The target was a transferase hexapeptide (six repeat-containing) protein from Paenibacillus, possibly a single domain of it.

Target sequence: MSESGTFIGNNNTIGHGAILHNCMIGNDNVIGMNAVVLDGTTIENENVIAAGSVITGNSKITNRQLVAGSPGQVKKELSGNSLWWVQESSKQYLKLVERYDNQYKYTSALKS

Starting nanobody, numbered sequentially along the chain: EVQLVESGGGLVQAGGSLRLSCVASGIIVSSYLMAWYRQPPGNERDWVATIRGETILYADSVKGRFTVSRDNAKNTLYLQMNSLEPEDTATYYCWDGNNQIWGQGTLVTVSS

Modelled complex:
Amino acid sequence: MSESGTFIGNNNTIGHGAILHNCMIGNDNVIGMNAVVLDGTTIENENVIAAGSVITGNSKITNRQLVAGSPGQVKKELSGNSLWWVQESSKQYLKLVERYDNQYKYTSALKS
Amino acid sequence: EVQLVESGGGLVQAGGSLRLSCVASGIIVSSYLMAWYRQPPGNERDWVATIRGETILYADSVKGRFTVSRDNAKNTLYLQMNSLEPEDTATYYCWDGNNQIWGQGTLVTVSS
Repeated sequence: MSESGTFIGNNNTIGHGAILHNCMIGNDNVIGMNAVVLDGTTIENENVIAAGSVITGNSKITNRQLVAGSPGQVKKELSGNSLWWVQESSKQYLKLVERYDNQYKYTSALKS
Repeated sequence: EVQLVESGGGLVQAGGSLRLSCVASGIIVSSYLMAWYRQPPGNERDWVATIRGETILYADSVKGRFTVSRDNAKNTLYLQMNSLEPEDTATYYCWDGNNQIWGQGTLVTVSS
């Protein structure tokens, strides 16, 4: 199995079905449902990766960006309260912005 | 056997600088996902920075003030801390993300 590993910092919300493989993710990001983040990608802090997006390998996503598409592209810089998860229109994700307070570590090297 | 030994902590005045070292054995620092964490007195352990290969991520609270580097010949990871503030007071830990091994920590106290 790959031993490079995935790093995920604190206070991230990771949607159902998201695949995070050999990437590094900082703090306070929202990774949408069924999004895919591939090898070598770095995602710094306070970003939103829209549901279903495919972030191709070795991408560099800085801070407070909305990223969408396949391949994923920065669509805009997030500002204020109004730009949460606009591509999904899912009110569930807006509720989840309140965030879970206690737990934000994830190790995904799925092994049996 | 993997061992991580931190050093370089101490008492420093606000605005000052310190360089922390993490000497590793049983792993090759340049090949592993390595991180710095810190635990302020009475608080939870917080992520500070992570390095893998040539890529480094920083928490927002330290970005621009702290720099991670390494000396591969000495198998040592460094944390250069500049413009220190009282809220940087903490025990700093080196972490091997591949084996999930922690060092013993080194105390940094920043006085006003």

Every structure and effect described here came from computational prediction of the interface, and none was measured.

## Round 1: R52W and L57N

The first round combined R52W and L57N in the nanobody's CDR2 loop. The starting design had no reliable placement on the target, so neither original residue had known partners. Predicted binding was weaker, and the starting design remained the incumbent. The variant could not be placed reliably either, leaving no contacts to explain the loss.

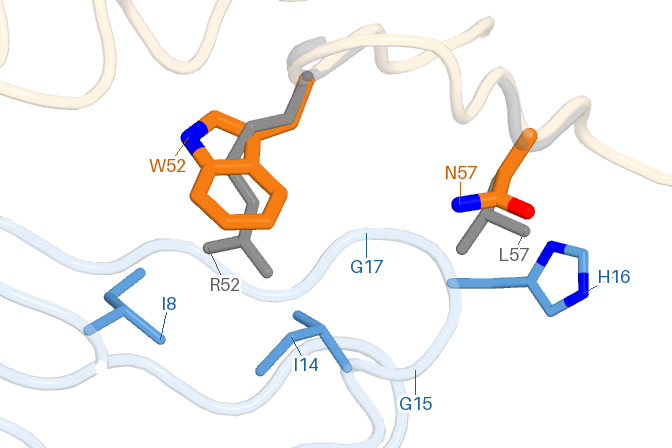
R52W and L57N near target I8, I14 and H16, with the old binder laid onto the new pose; in the close-ups, old side chains are gray, new ones orange and target residues blue. Dashes in these pictures mark polar contacts in a single prediction; the text goes by what most predictions agree on, which may be fewer bonds.

## Round 2: N98S

N98S shortened a polar CDR3 side chain whose contacts were likewise unknown. The substitution was predicted to be tolerated but brought no gain, so it was not kept. The binding position remained uncertain.

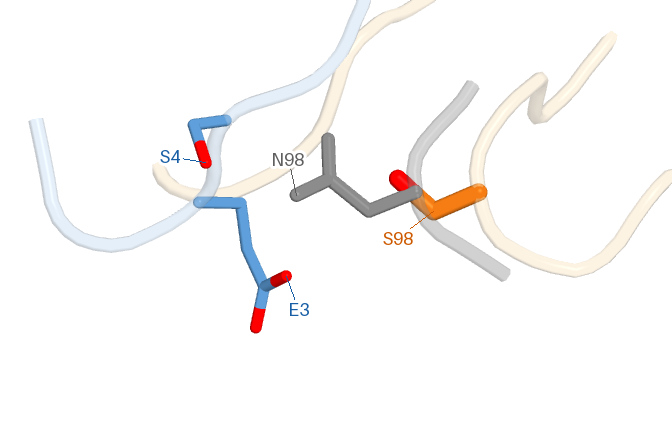
N98S with target E3 and S4.

## Round 3: R52W

R52W was next tried alone, exchanging a flexible, charged side chain with no assignable contacts for a rigid aromatic one. It was computed to be unfavorable and was dropped. Although no dependable pose emerged to show why, tryptophan alone could have accounted for the loss in round 1, which left the effect of L57N unknown.

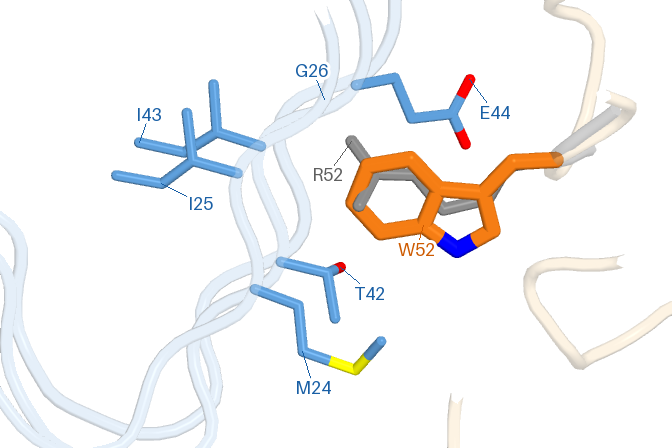
R52W near target M24, T42 and E44, with the old binder laid onto the new pose.

## Round 4: T50Y and Y58T

T50Y added an aromatic ring to CDR2 while Y58T removed one, again at positions without established partners. The pair was predicted to destabilize the complex, and the incumbent stood. With the placement still unresolved, neither substitution could be singled out.

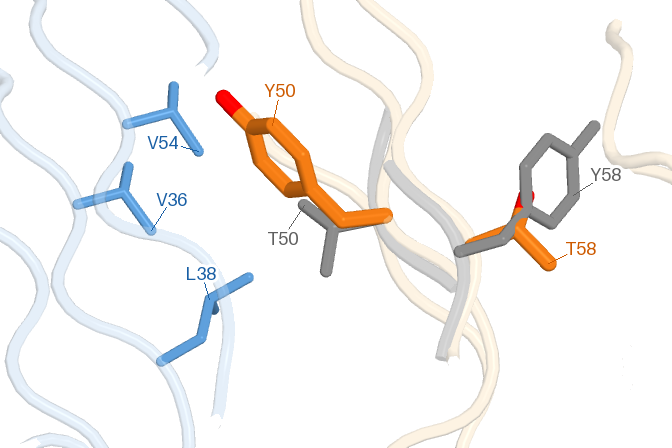
T50Y and Y58T near target V36, L38 and V54, with the old binder laid onto the new pose.

## Round 5: T50W and Q100H

T50W in CDR2 was paired with Q100H in CDR3, and neither old residue had contacts that could be trusted. Predicted binding came out weaker, so both were discarded. There was again no credible pose. Both aromatic replacements for T50 had now fared poorly, hinting that bulk was unwelcome there, though each had come with a second substitution.

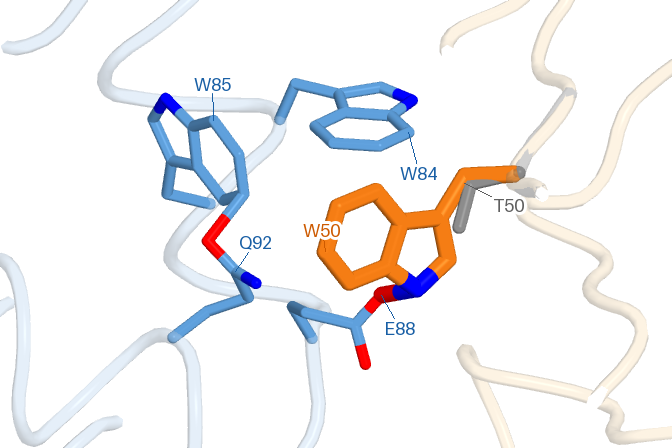
T50W near target W84, W85 and E88, with the old binder laid onto the new pose.

## Round 6: S31R and L57I

S31R added a positive charge to CDR1, and L57I moved a side-chain branch closer to the backbone in CDR2. What the old residues touched was unknown. Predicted binding was stronger, and this variant became the incumbent.

The nanobody now had a well-defined pose. Its I57 lay against target F7, M24, I25 and T42, a largely hydrophobic patch suited to an aliphatic side chain, while R31 had no consistent partner. Isoleucine's fit was thus a plausible explanation, but neither substitution was tested alone.

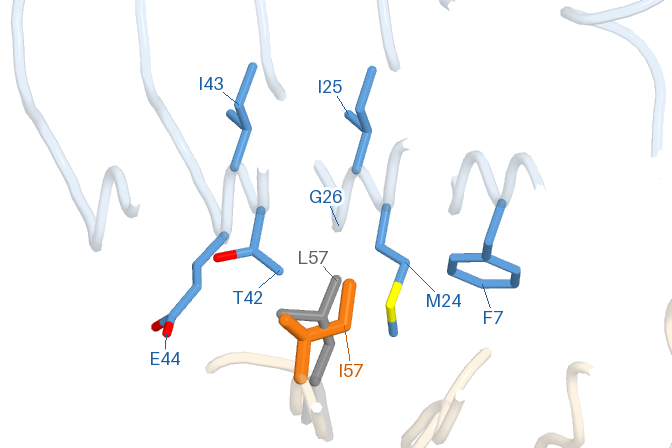
L57I with target F7, M24, I25 and T42.

## Round 7: R52Y

R52Y replaced an arginine that, in the incumbent, hydrogen-bonded to the backbone of target G5 and N22 and rested against target M24. The substitution was predicted to be severely damaging and was rejected. The defined pose was lost. Arginine's guanidinium group can donate hydrogen bonds to several backbone carbonyls at once, which tyrosine probably could not imitate.

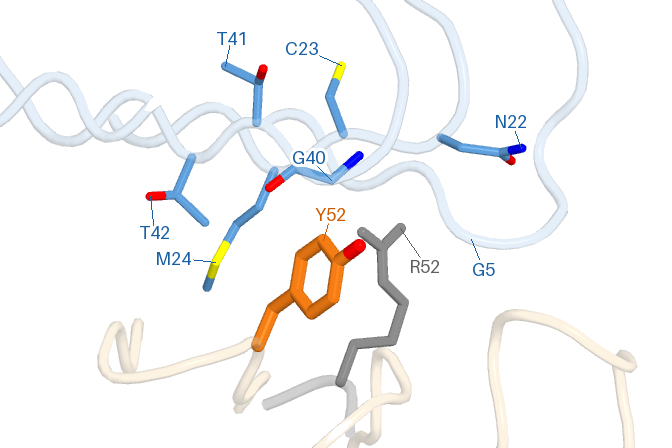
R52Y with target G5, N22 and M24.

## Round 8: L33E and G97T

L33E altered a CDR1 leucine in contact with target F7, and G97T altered a CDR3 glycine that had no regular partner. Together they were computed to be highly unfavorable, and neither was kept. The variant had no settled position. A carboxylate beside a phenyl ring may have been costly, or threonine may have restricted a loop that needed glycine's flexibility.

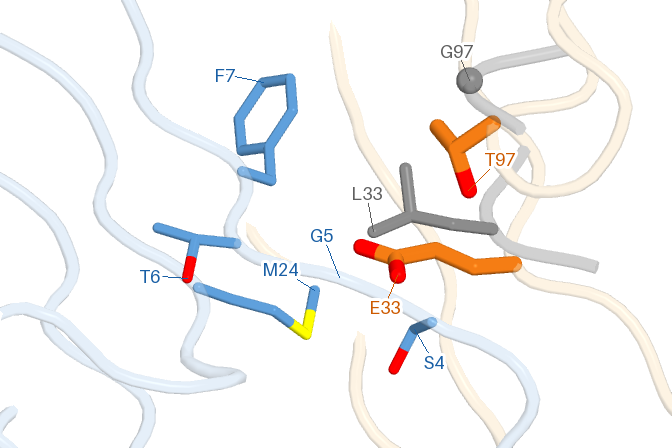
L33E and G97T with target S4, G5, F7 and M24.

## Round 9: I57F

I57F enlarged the residue nestled against target F7, M24, I25 and T42. Predicted binding was much weaker, so isoleucine stayed. The model no longer placed the nanobody with confidence. Since phenylalanine is also hydrophobic, the likely problem was shape, with a broad, rigid ring failing to fit where a compact side chain had.

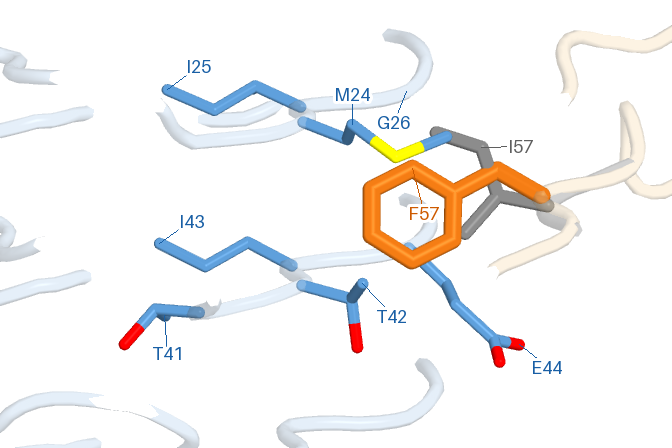
I57F near target M24, I25 and T42, with the variant laid onto the earlier design's pose.

## Round 10: L33M and E54D

L33M changed the leucine touching target F7, and E54D shortened a CDR2 side chain with no lasting contact. Predicted binding was essentially unchanged, and the incumbent was retained. M33 still met target F7, and D54 remained unengaged. Methionine apparently supplied the same kind of nonpolar surface as leucine.

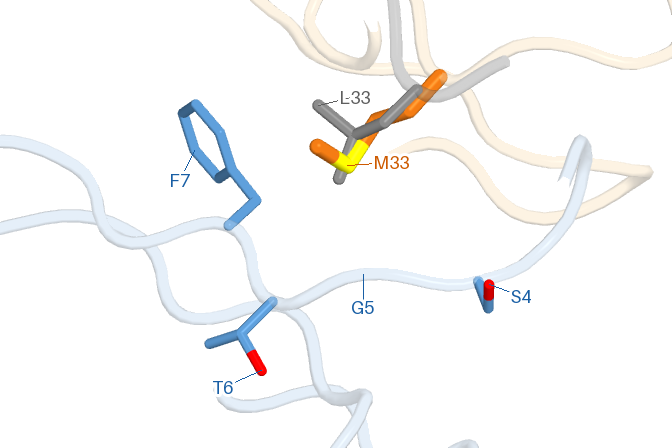
L33M with target G5 and F7.

## Round 11: I51Y and R52H

I51Y replaced a residue that only grazed target M24, while R52H removed the arginine bonded to the backbone of target G5 and N22. The combination was predicted to destabilize the complex greatly and was set aside. No reliable pose survived. Histidine was probably too short to reproduce arginine's hydrogen bonds, although the bulky Y51 may also have contributed.

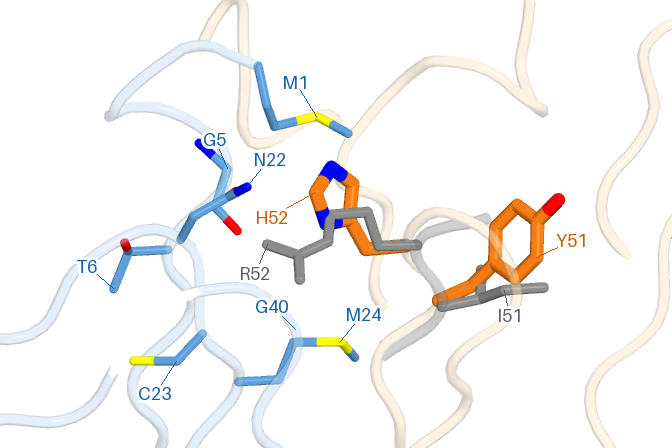
R52H and I51Y near target G5, N22 and M24, with the variant laid onto the earlier design's pose.

## Round 12: N98T

N98T replaced the CDR3 asparagine that hydrogen-bonded to target S4. It was computed to be about neutral and was not adopted. T98 made no persistent contact, which suggested that this hydrogen bond contributed little.

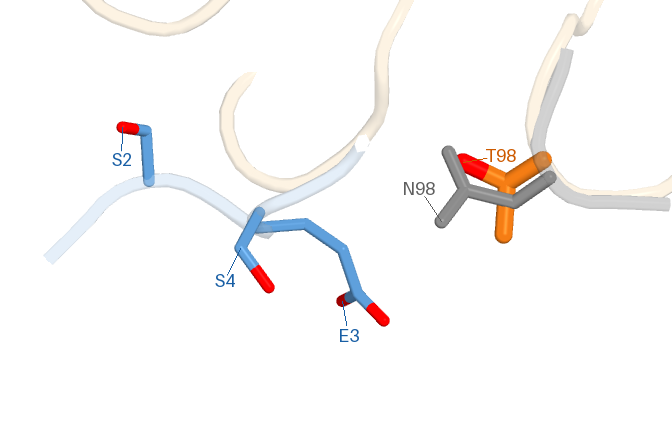
N98T with target S2, E3 and S4.

## Round 13: T50N and R52G

T50N changed a threonine lying against target F7 and M24, and R52G removed the side chain that reached target G5, N22 and M24. Predicted binding was far weaker, leaving the incumbent in place. The pose became indeterminate. Glycine could replace none of arginine's side-chain interactions, and asparagine lacked the methyl group that presumably suited T50 to its nonpolar neighbors.

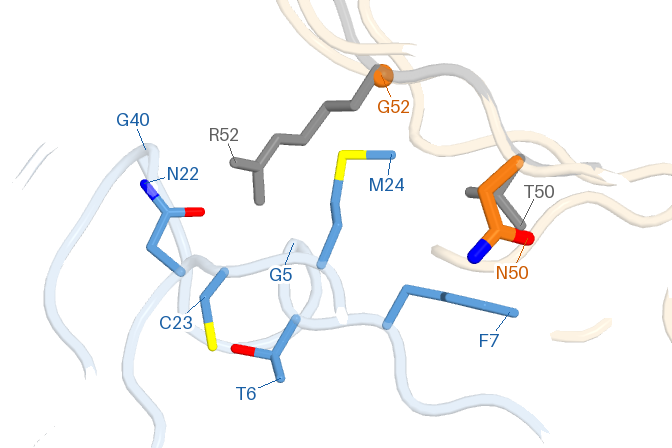
R52G and T50N near target G5, F7, N22 and M24, with the variant laid onto the earlier design's pose.

## Round 14: T50N and R52L

T50N was tried again with R52L, disturbing the same contacts with target G5, F7, N22 and M24. This pair was predicted to be very damaging too, and it was dropped. The nanobody again lacked a clear placement. Leucine offered nonpolar surface but no side-chain hydrogen-bond donor, consistent with a need for arginine's polar tip. T50N was never tested alone, so its share of the loss stayed unknown.

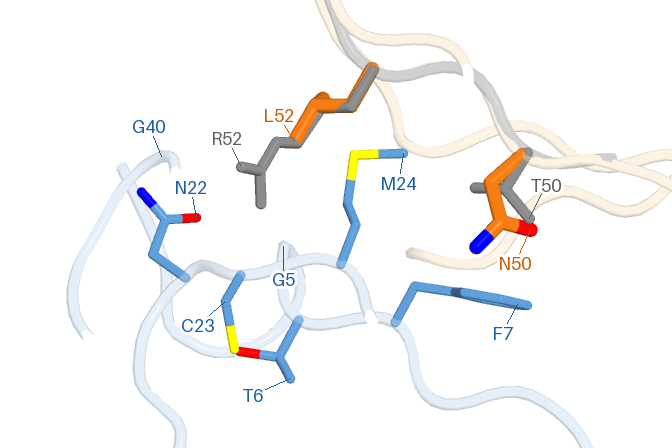
R52L and T50N near target G5, F7, N22 and M24, with the variant laid onto the earlier design's pose.

## Round 15: L33M and R52P

L33M, at the contact with target F7, was combined with R52P, at the link to the backbone of target G5 and N22. The result was computed to be strongly unfavorable and was not carried forward. The pose could no longer be determined. Because L33M had been tolerated in round 10, proline was the likelier cause: it removed arginine's hydrogen bonds and may have distorted CDR2.

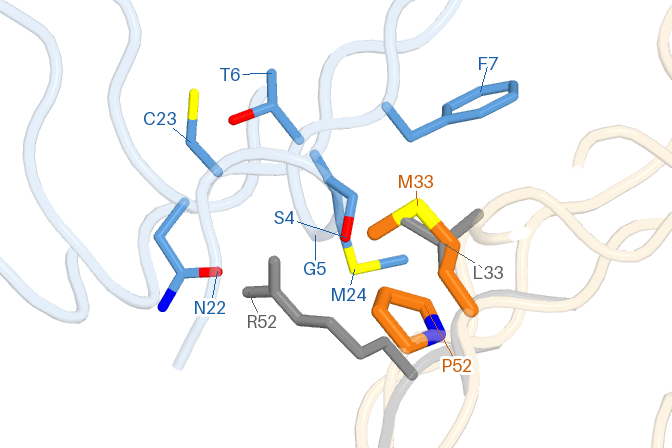
R52P and L33M near target G5, F7 and N22, with the variant laid onto the earlier design's pose.

## Round 16: T55Q

T55Q lengthened a CDR2 residue that sat against target M24. It was predicted to be advantageous, and the variant took over as the incumbent.

Q55 hydrogen-bonded to the backbone of target G40 and lay along target G40 and T42. Elsewhere, nanobody Y58 gained a backbone hydrogen bond to target E44, and framework K63 came into contact with that same glutamate. Glutamine's longer reach probably let its amide find a backbone partner, and it may have helped seat the neighboring stretch of the nanobody.

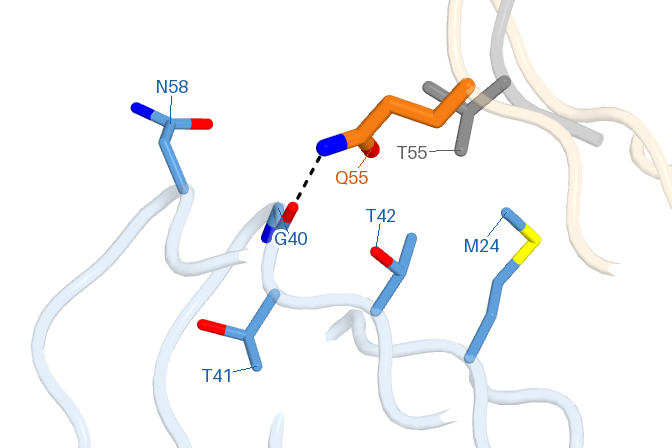
T55Q with target M24, G40 and T42.

## Round 17: Y32R and I56T

Y32R replaced a CDR1 tyrosine with no stable contact, and I56T replaced a CDR2 isoleucine that just brushed target M24 and E44. The pair was predicted to stabilize the complex and produced the new incumbent. R32 was as unengaged as the tyrosine had been, and T56 kept the same marginal contacts. The contacts therefore did not explain the gain, and neither substitution could claim it alone.

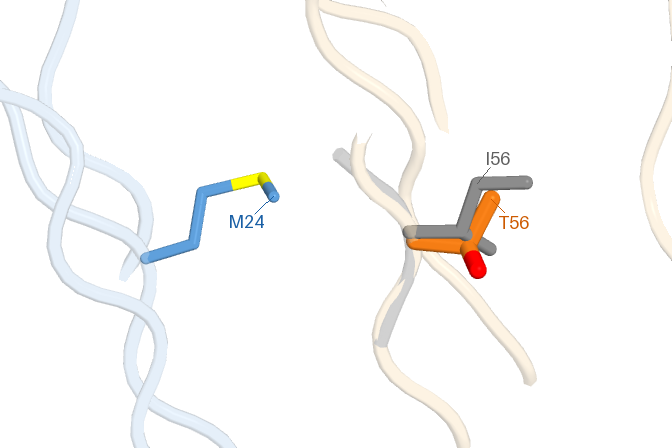
I56T with target M24.

## What the predictions favored

The best design carried S31R, Y32R, T55Q, I56T and L57I. Its predicted binding was much stronger than that of the starting nanobody, and its interface was modelled with confidence.

Final sequence: EVQLVESGGGLVQAGGSLRLSCVASGIIVSRRLMAWYRQPPGNERDWVATIRGEQTIYADSVKGRFTVSRDNAKNTLYLQMNSLEPEDTATYYCWDGNNQIWGQGTLVTVSS

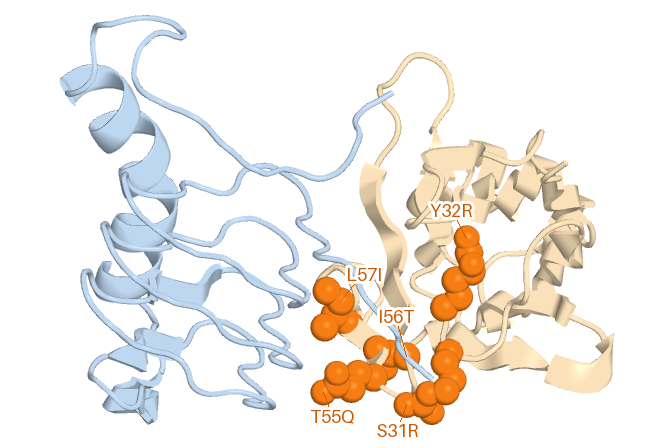
The final complex, with the target in pale blue, the binder in pale orange and side chains that differ from the start as orange spheres.

The modelled site consisted mostly of target loops, with a hydrophobic center at F7 and M24. Nanobody W47, T50, I57 and W95 gathered around target F7, and T50 and I57 also covered target M24. The predictions favored a compact aliphatic residue at nanobody position 57, with isoleucine preferred to phenylalanine. Threonine at 50 and leucine or methionine at 33 also suited the site, on evidence from paired substitutions. In the final model, L33 lay against target G5.

Exposed target backbone called for side chains that could reach it and donate hydrogen bonds. Nanobody R52 bonded to the backbone of target E3, G5 and N22, and every variant lacking it had weaker predicted binding. Glutamine at 55 reached target G40 and was favored over threonine. By contrast, the hydrogen bond from nanobody N98 to target S4 appeared dispensable.

Polar contacts completed the final interface. Nanobody Y58 made backbone hydrogen bonds with target E44 and N45, and nanobody R31 and K63 formed salt bridges with target E3 and E44, respectively. Nanobody D60 paired with target R64 and hydrogen-bonded to target N63, though it also sat near the like charge of target E46. None of these interactions was tested in isolation.

Overall, the predictions favored keeping R52, I57 and Q55, with complementary charges around the nonpolar center. They argued against replacing R52 or putting phenylalanine at 57 and, more tentatively, against an aromatic residue or asparagine at 50 and a negative charge at 33.